User: The target is a SnoaL-like domain-containing protein from leotiomyceta, possibly just one domain of it. What site does this 94-residue minibinder cover?

Target: MSVSSTCITHIGTYDASTRDIPALAFVEKYSDKIDSLEISGPFHDWYAPSCTFFNTNGTVYHGGDEIWTWMKSLFGPFSVVCHNVKVIRLVEAIPTESDPEKAAYWAIIETETSFSMKDQLLAGDPIIVPRLLMFLIGKSEVDGQGTDGLQILEAKVWWDTEVLGRELTTRKGKSSQEH

Starting design: SEEEFTEEEKEELEEEAAELIEELYGESENLDEGDLELAYIFFTAFLELMHEENISPGDPKFKKEFKKFIGNHEFILSEEVIDLLFKVQDKLVG

Backbone model:
């Protein structure tokens, strides 16, 4: 038995090869759901009821319901949130060999996320922010929940929020001058 | 049966909020027209969220949800816009 973790690296966005890997197929479906900005339906399609989400600002959200509610709030002011995936890595957290029922994998995703505000006066080209997303993917916590039998069990996100904040401040100044 | 937070009520509150934002903007030396636009975008987004969640202004949770909503967006909102949004919320609901 190997004691080293398996790591898969995929350059570029999701494709046929990532769709053959259950954890990555799940993350692609989740990404499509979020990018639709229709944060609707039961949280447990995506998040385990006991999931913990570590936000870039140090805030920790506990439970899939709290996470889902927070995401609805966060994305409300935006007309576009689009994840342009650059690199995907999949790392075994709990190998299938060790415990097939508890097998879990970290999906580590390097993105450039495009943001646009709803108001056309502050609109412009999308604001592009580099972001790192980490999702621990495993078997759904409750039978019958999840997508393809999987859920996010833990999540972390890392990005410099000042990239977005500074650009919005710049656009605010330009809007004031043009009026 | 319980009353819903209707689309018509939401639209009325959006109009009232817009008026309050304009009034408070006119009273301030530290706000610019872009601050007006951000305040409108974010307050409208909050009301849309409350409408989706069926949380009316009379519901005790409304004020609590407003504070959480603002906290979720501190990374994009200046102190001046945050203060403006709280003043609007206070005047709308008390």
């Amino acid at each position: 038995m190997s004691v080293s973790s398996t790591c898969i690296t995929h350059i570029g966005t999701y494709d046929a090869s990532t769709r053959d890997i259950p954890a990555l197929a799940f993350v692609e479906k989740y990404s499509d759901k979020i990018d639709s900005l229709e944060i609707s339906g039961p949280f447990h399609d995506w998040y385990a009821p006991s999931c913990t989400f570590f936000n870039t600002n140090g805030t920790v959200y506990h439970g899939g319901d709290e996470i889902w509610t927070w995401m609805k709030s966060l994305f409300g002011p935006f007309s576009v949130v689009c994840h342009n995936v650059k690199v995907i890595r999949l790392v075994e957290a709990i190998p299938t060999e060790s415990d097939p029922e508890k097998a879990a994998y970290w999906a580590i995703i390097e993105t450039e996320t495009s943001f646009s505000m709803k108001d056309q006066l502050l609109a412009g080209d999308p604001i592009i922010v580099p972001r790192l997303l980490m999702f621990l993917i495993g078997k759904s916590e409750v039978d019958g929940q999840g997508t393809d039998g999987l859920q996010i069990l833990e999540a972390k996100v890392w990005w410099d929020t000042e990239v977005l904040g500074r650009e919005l401040t710049t656009r605010k100044g330009k809007s004031s001058q043009e009026h | 049966s319980e009353e819903e937070f209707t689309e018509e009520e939401k639209e009325e509150l959006e109009e009232e909020a817009a008026e309050l934002i304009e009034e408070l903007y006119g009273e301030s030396e530290n706000l610019d027209e872009g601050d007006l636009e951000l305040a409108y975008i974010f307050f409208t987004a909050f009301l849309e969220l409350m409408h989706e969640e069926n949380i009316s202004p009379g519901d005790p949770k409304f004020k609590k949800e407003f504070k959480k909503f603002i906290g979720n967006h501190e990374f994009i909102l200046s102190e001046e816009v945050i203060d403006l949004l709280f003043k609007v919320q206070d005047k709308l609901v008390g």

Model: The site includes a target helix around Lys72, Ser73 and Leu74, the adjoining Pro77, the stretch from Met117 to Leu122, and another helix bearing Leu164, Leu168 and Lys172. All structures and binding outcomes here are predictions, with no measured affinities behind them.

User: Take the starting sequence as the working design. Binder Ile76, in a loop, rests against target Phe78, Leu164 and Leu168. What does Ile76Ala do?

Model: This variant underperforms in silico. Alanine only grazes target Leu168, probably leaving a hydrophobic patch poorly covered. Ile76 stays.

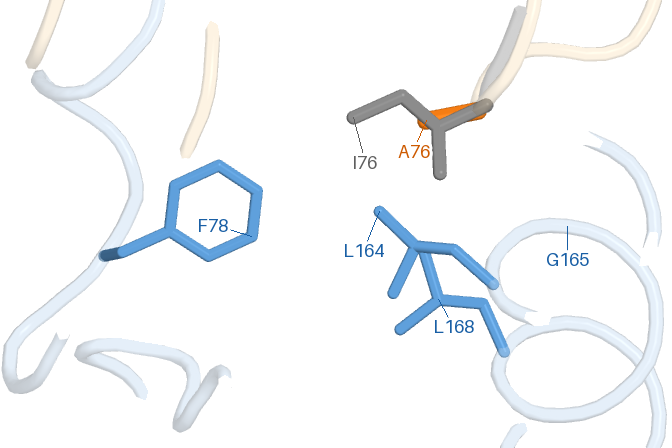
Ile76Ala beside target Phe78, Leu164 and Leu168, with the old side chain gray, the new one orange and target residues blue. Each close-up shows one of several predicted models, with close polar atoms joined by dashes; the text counts only contacts that most of the models share.

User: Binder Ile41, in helix 2, touches target Pro77 and Asp119. How does Ile41Met fare?

Model: It is strongly disfavored by the calculation. Methionine keeps those contacts and reaches target Met117, but binder Phe42 loses its own contact with Met117. The longer side chain may crowd its neighbor.

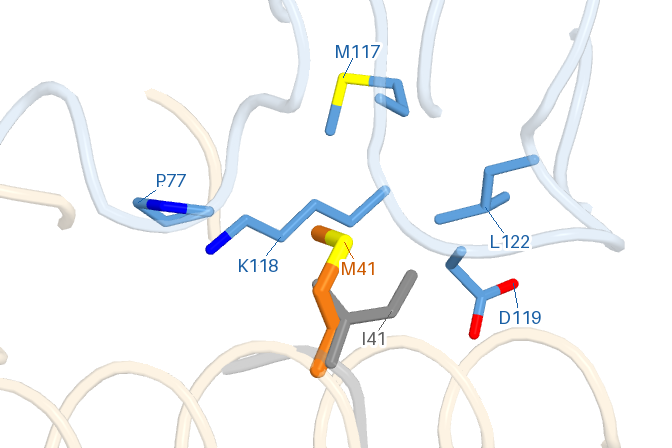
Ile41Met with target Pro77, Met117 and Asp119.

User: In helix 3, binder His73 hydrogen-bonds to the backbone of target Ser73 and Leu74, and lies against Leu74 and Pro77. What about His73Asn?

Model: The mutation is computed to be highly unfavorable. The variant cannot be placed reliably on the target, so its contacts are unknown. Asparagine can form hydrogen bonds, but may lack the reach and shape of the histidine ring.

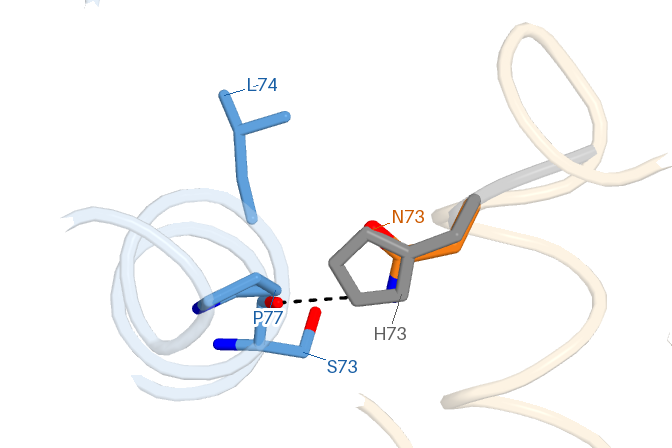
His73Asn with target Ser73, Leu74 and Pro77.

User: Binder Gly34, early in helix 2, just brushes target Lys172 and Ser176. What happens with Gly34Ala?

Model: It underperforms the working design in silico. The added methyl group does meet target Lys172, so the contacts offer no clear explanation.

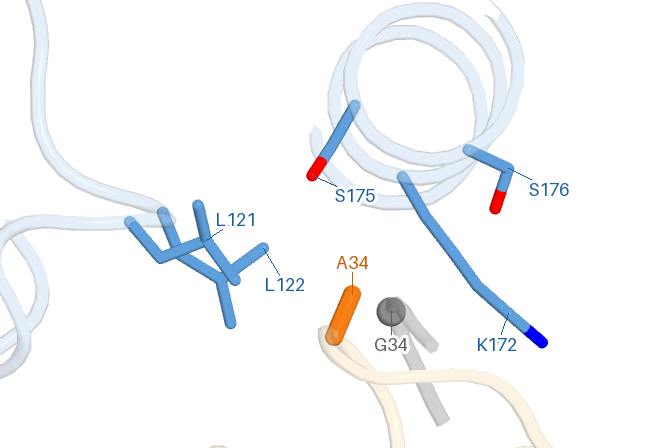
Gly34Ala near target Leu122, Lys172 and Ser176.

User: Further along helix 2, binder Leu49 sits against target Lys72 and Ser73. How does Leu49Ile compare?

Model: The calculation disfavors it by a wide margin. Isoleucine hardly reaches either target residue. It is the same size as leucine but branches closer to the backbone, which probably draws its bulk away from the target helix.

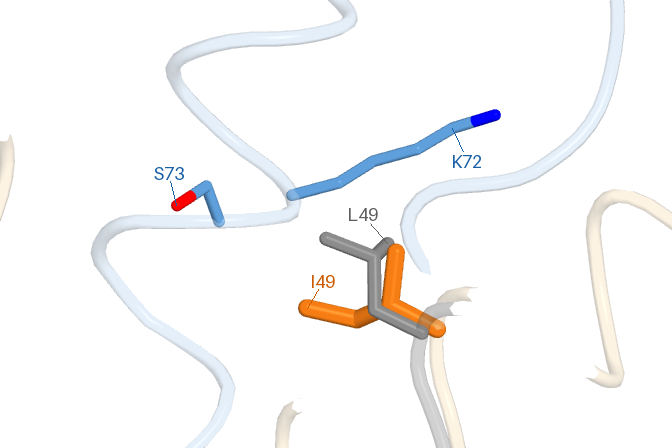
Leu49Ile with target Lys72 and Ser73.

User: Return to binder His73, with its hydrogen bonds to the backbone of target Ser73 and Leu74. What does His73Arg give?

Model: This variant underperforms badly in silico, and no dependable binding arrangement emerges. With both a shorter and a longer polar replacement disfavored, histidine's particular geometry seems to matter.

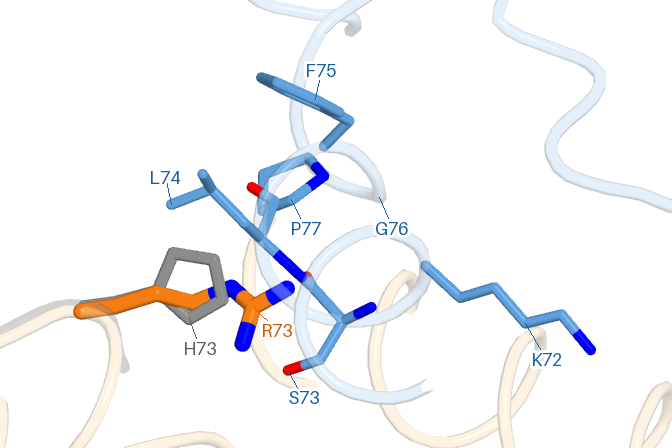
His73Arg laid onto the earlier design's pose, near target Ser73, Leu74 and Pro77.

User: What about Leu49Gln, at the binder leucine that meets target Lys72 and Ser73?

Model: It is computed to be unfavorable. Glutamine touches target Ser73 and hydrogen-bonds to it, but gives up contact with Lys72, whose salt bridge to binder Glu53 also disappears. The new hydrogen bond apparently does not make up for leucine's nonpolar fit.

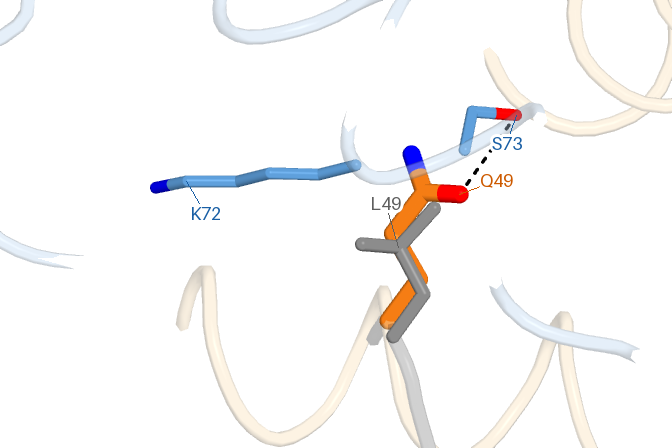
Leu49Gln beside target Lys72 and Ser73.

User: And Leu49Asn, replacing the same leucine against target Lys72 and Ser73?

Model: That mutation is heavily disfavored by the calculation. Asparagine makes only glancing contact with either residue. It branches like leucine but is polar, and is probably too short to form glutamine's hydrogen bond. The working design is still the starting sequence.

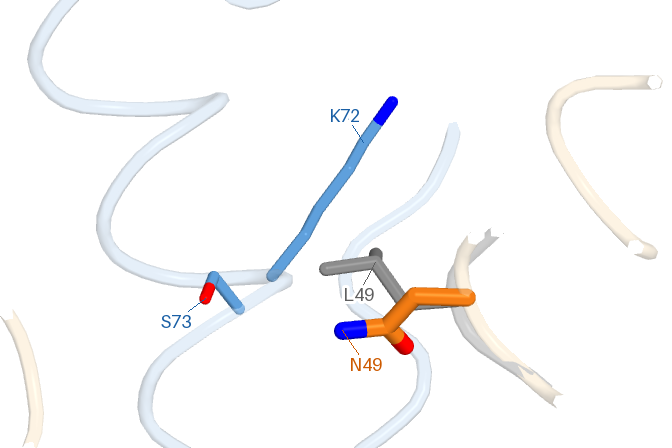
Leu49Asn alongside target Lys72 and Ser73.

User: Binder Gly34 has only its faint contact with target Lys172 and Ser176. How does Gly34Trp do?

Model: It outperforms the working design in silico and is carried forward. Tryptophan lies against target Leu122, Arg171, Lys172 and Ser175. Binder Asp32 gains a salt bridge to target Lys172, while binder Ile76 loses contact with target Leu168. The broad indole ring probably helps by spanning the gap between the target's loop and helix, which alanine is too small to do.

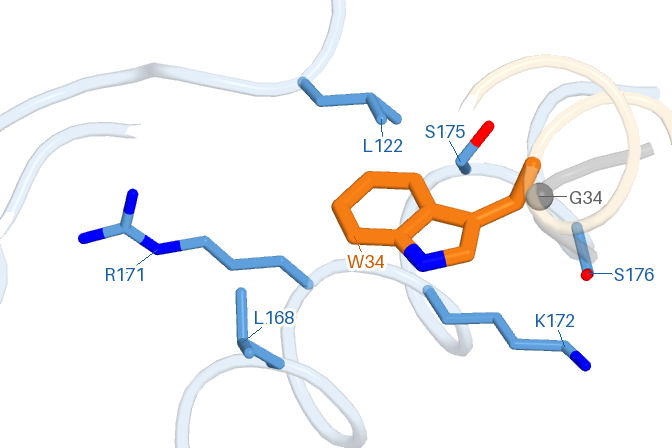
Gly34Trp among target Leu122, Arg171, Lys172 and Ser175.

User: On that background, what does Leu49Trp do where the binder's leucine meets target Lys72 and Ser73?

Model: The variant is disfavored by the calculation. Tryptophan touches target Thr69 and Ser73 but not Lys72. Binder Glu53 loses its salt bridge, and binder Trp34 loses contact with target Ser175. The ring may be too bulky to sit as leucine does, and Leu49 is retained.

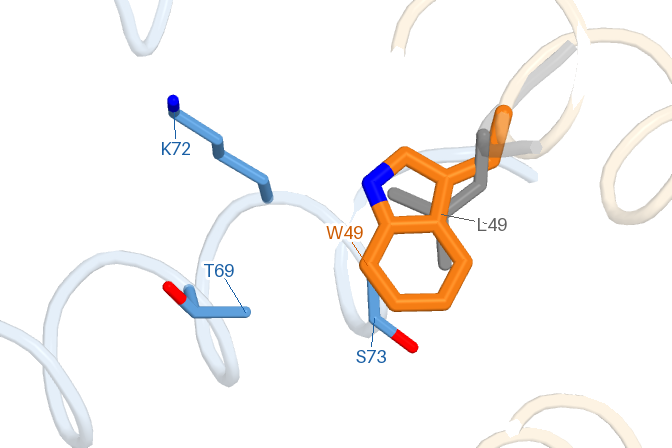
Leu49Trp with target Thr69, Lys72 and Ser73.

User: Binder Leu38, in helix 2, currently contacts target Leu122. What about Leu38Met?

Model: This mutation is computed to be favorable and joins Gly34Trp in the working design. Methionine keeps target Leu122 and adds Met117. Binder Ile76 regains target Leu168, although binder Trp34 loses target Ser175. A flexible, unbranched side chain may settle more easily into this hydrophobic surface.

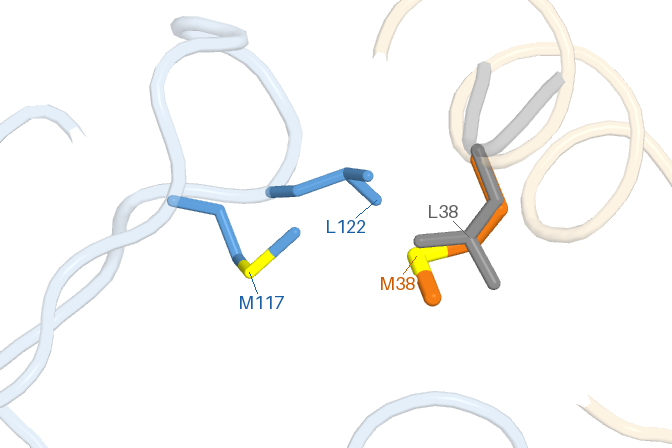
Leu38Met with target Met117 and Leu122.

User: Binder Glu2 lies in a loop and makes no lasting target contact. How does Glu2Asn fare?

Model: It performs about the same in silico. Asparagine does not engage the target either, which likely explains the indifference. Glu2 stays.

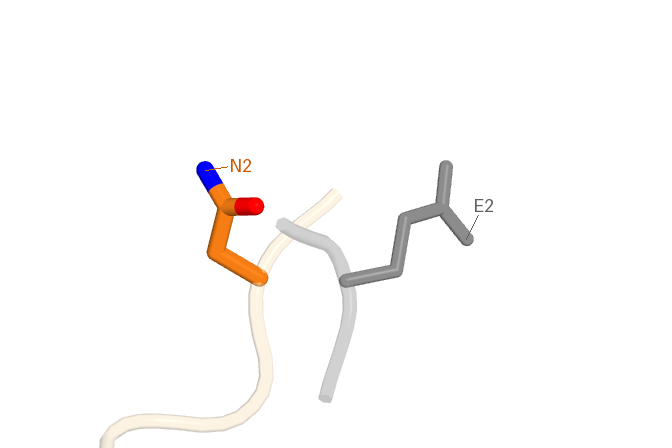
Glu2Asn, with no target residue close enough to draw.

User: Binder Ile41 now touches target Pro77, Met117, Asp119 and Leu122. What does Ile41His do?

Model: It underperforms in silico and is not kept. Histidine hydrogen-bonds to the backbone of target Pro77 and trades Met117 for Lys118. Binder Ala45 loses target Gly76, and binder Trp34 exchanges target Leu168 for Ser175. The ring may shift how helix 2 sits, at a cost that outweighs the hydrogen bond.

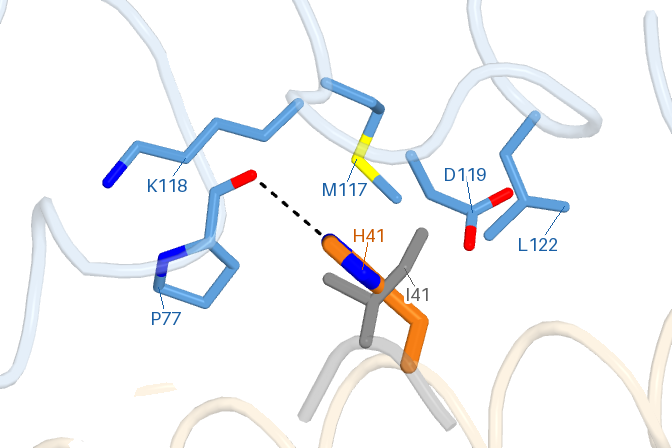
Ile41His with target Pro77, Lys118, Asp119 and Leu122.

User: Binder Trp34 rests on target Leu122, Leu168, Arg171 and Lys172. How does Trp34Leu compare?

Model: The calculation disfavors it, so Trp34 remains. Leucine keeps only target Lys172. Binder Asp32 still touches that lysine but loses the salt bridge, and binder Met38 loses target Leu122, though binder Asn72 gains target Trp70. As with alanine, a nonpolar side chain seems insufficient without the ring's breadth.

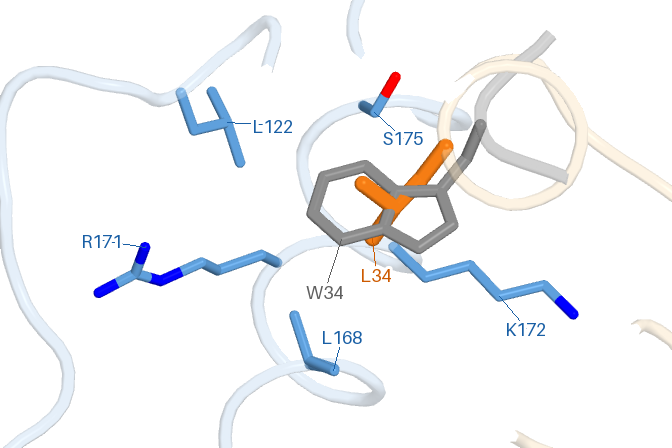
Trp34Leu among target Leu122, Leu168, Arg171 and Lys172.

User: Binder Glu53, in helix 2, forms a salt bridge with target Lys72. What happens with Glu53Ser?

Model: The mutation is computed to be roughly neutral, and Glu53 stays. Serine has no persistent target contact, so the bridge appears to contribute little, as is common for ion pairs exposed to water. Its loss is therefore unlikely to explain the Leu49Gln and Leu49Trp results by itself.

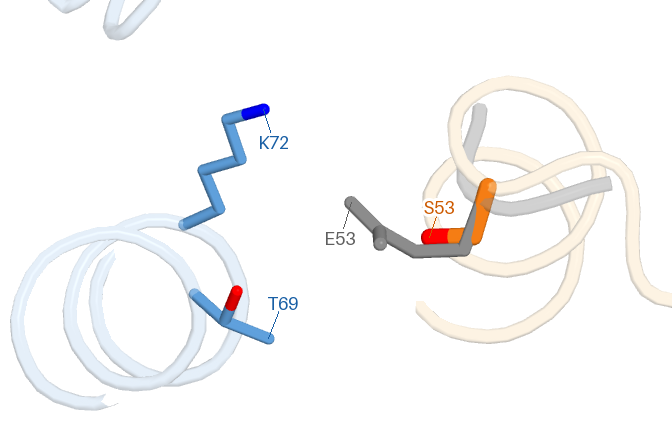
Glu53Ser near target Thr69 and Lys72.

User: What about Ile41Val, where the binder's isoleucine contacts target Pro77, Met117, Asp119 and Leu122?

Model: It is favored by the calculation and enters the working design. Valine keeps target Pro77, Asp119 and Leu122 and touches Lys118 in place of Met117, while binder Trp34 gains target Leu121. Since the larger methionine and histidine are both disfavored, space here is probably tight, and a compact side chain may let the helix sit better.

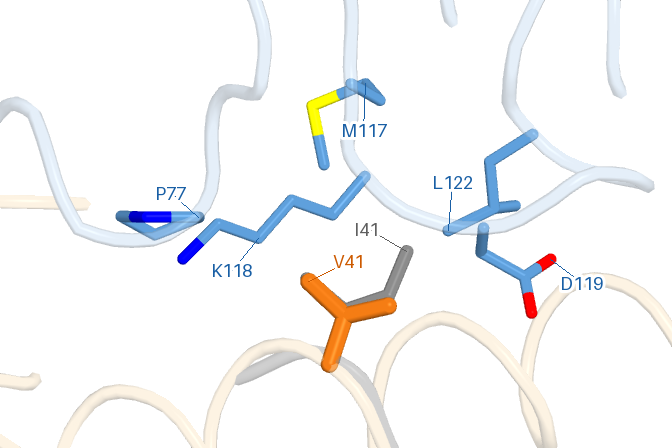
Ile41Val with target Pro77, Lys118, Asp119 and Leu122.

User: Binder Gln89, in helix 4, has no consistent contact with the target. What does Gln89His do?

Model: The calculation finds little difference, and Gln89 is kept. Histidine also stays clear of the target, as expected for a position outside the interface.

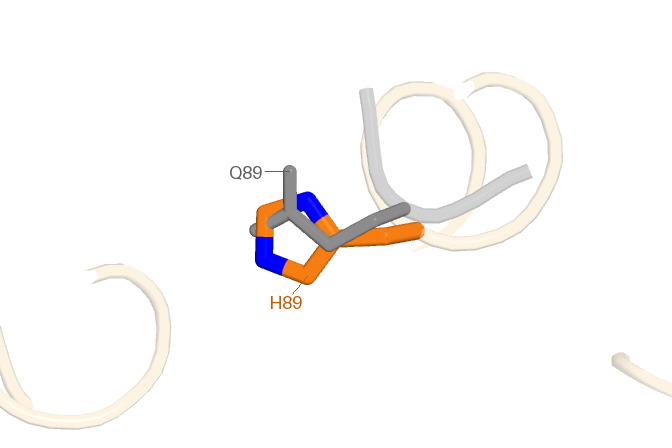
Gln89His, with no target residue near enough to show.

User: Which design comes out best overall?

Model: The one carrying Gly34Trp, Leu38Met and Ile41Val. It far outperforms the starting design in silico, and its interface is predicted with confidence.

Final design: SEEEFTEEEKEELEEEAAELIEELYGESENLDEWDLEMAYVFFTAFLELMHEENISPGDPKFKKEFKKFIGNHEFILSEEVIDLLFKVQDKLVG

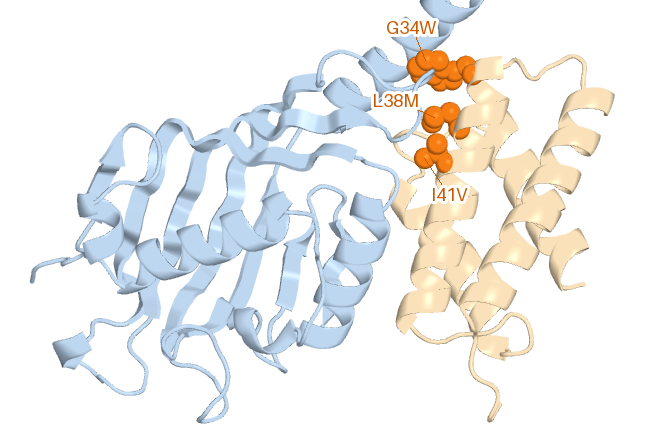
The final complex, with the target pale blue, the binder pale orange and side chains that differ from the start as orange spheres.

User: What does this target want from a binder?

Model: The predictions favor closely fitted, mostly nonpolar side chains along binder helix 2. That means a broad aromatic ring at 34 between target Leu122 and the Lys172 helix, a flexible methionine at 38 beside target Leu122, and a compact valine at 41 against target Pro77. At binder position 49, facing target Lys72 and Ser73, leucine is preferred to every replacement tried.

Beyond that helix, they favor binder His73 for its hydrogen bonds to the target backbone, and a sizable hydrophobic residue such as isoleucine at 76, against target Leu164 and Leu168. Binder Phe42 and Phe75 also sit in the modelled interface, though no variant tests them.

The predictions argue against alanine or leucine at binder position 34, larger side chains at 41, replacing Leu49 or His73, and trimming Ile76. The mutations at binder positions 2, 53 and 89 matter little. At both 41 and 49, a well-fitted nonpolar side chain is favored over a polar one that adds a hydrogen bond.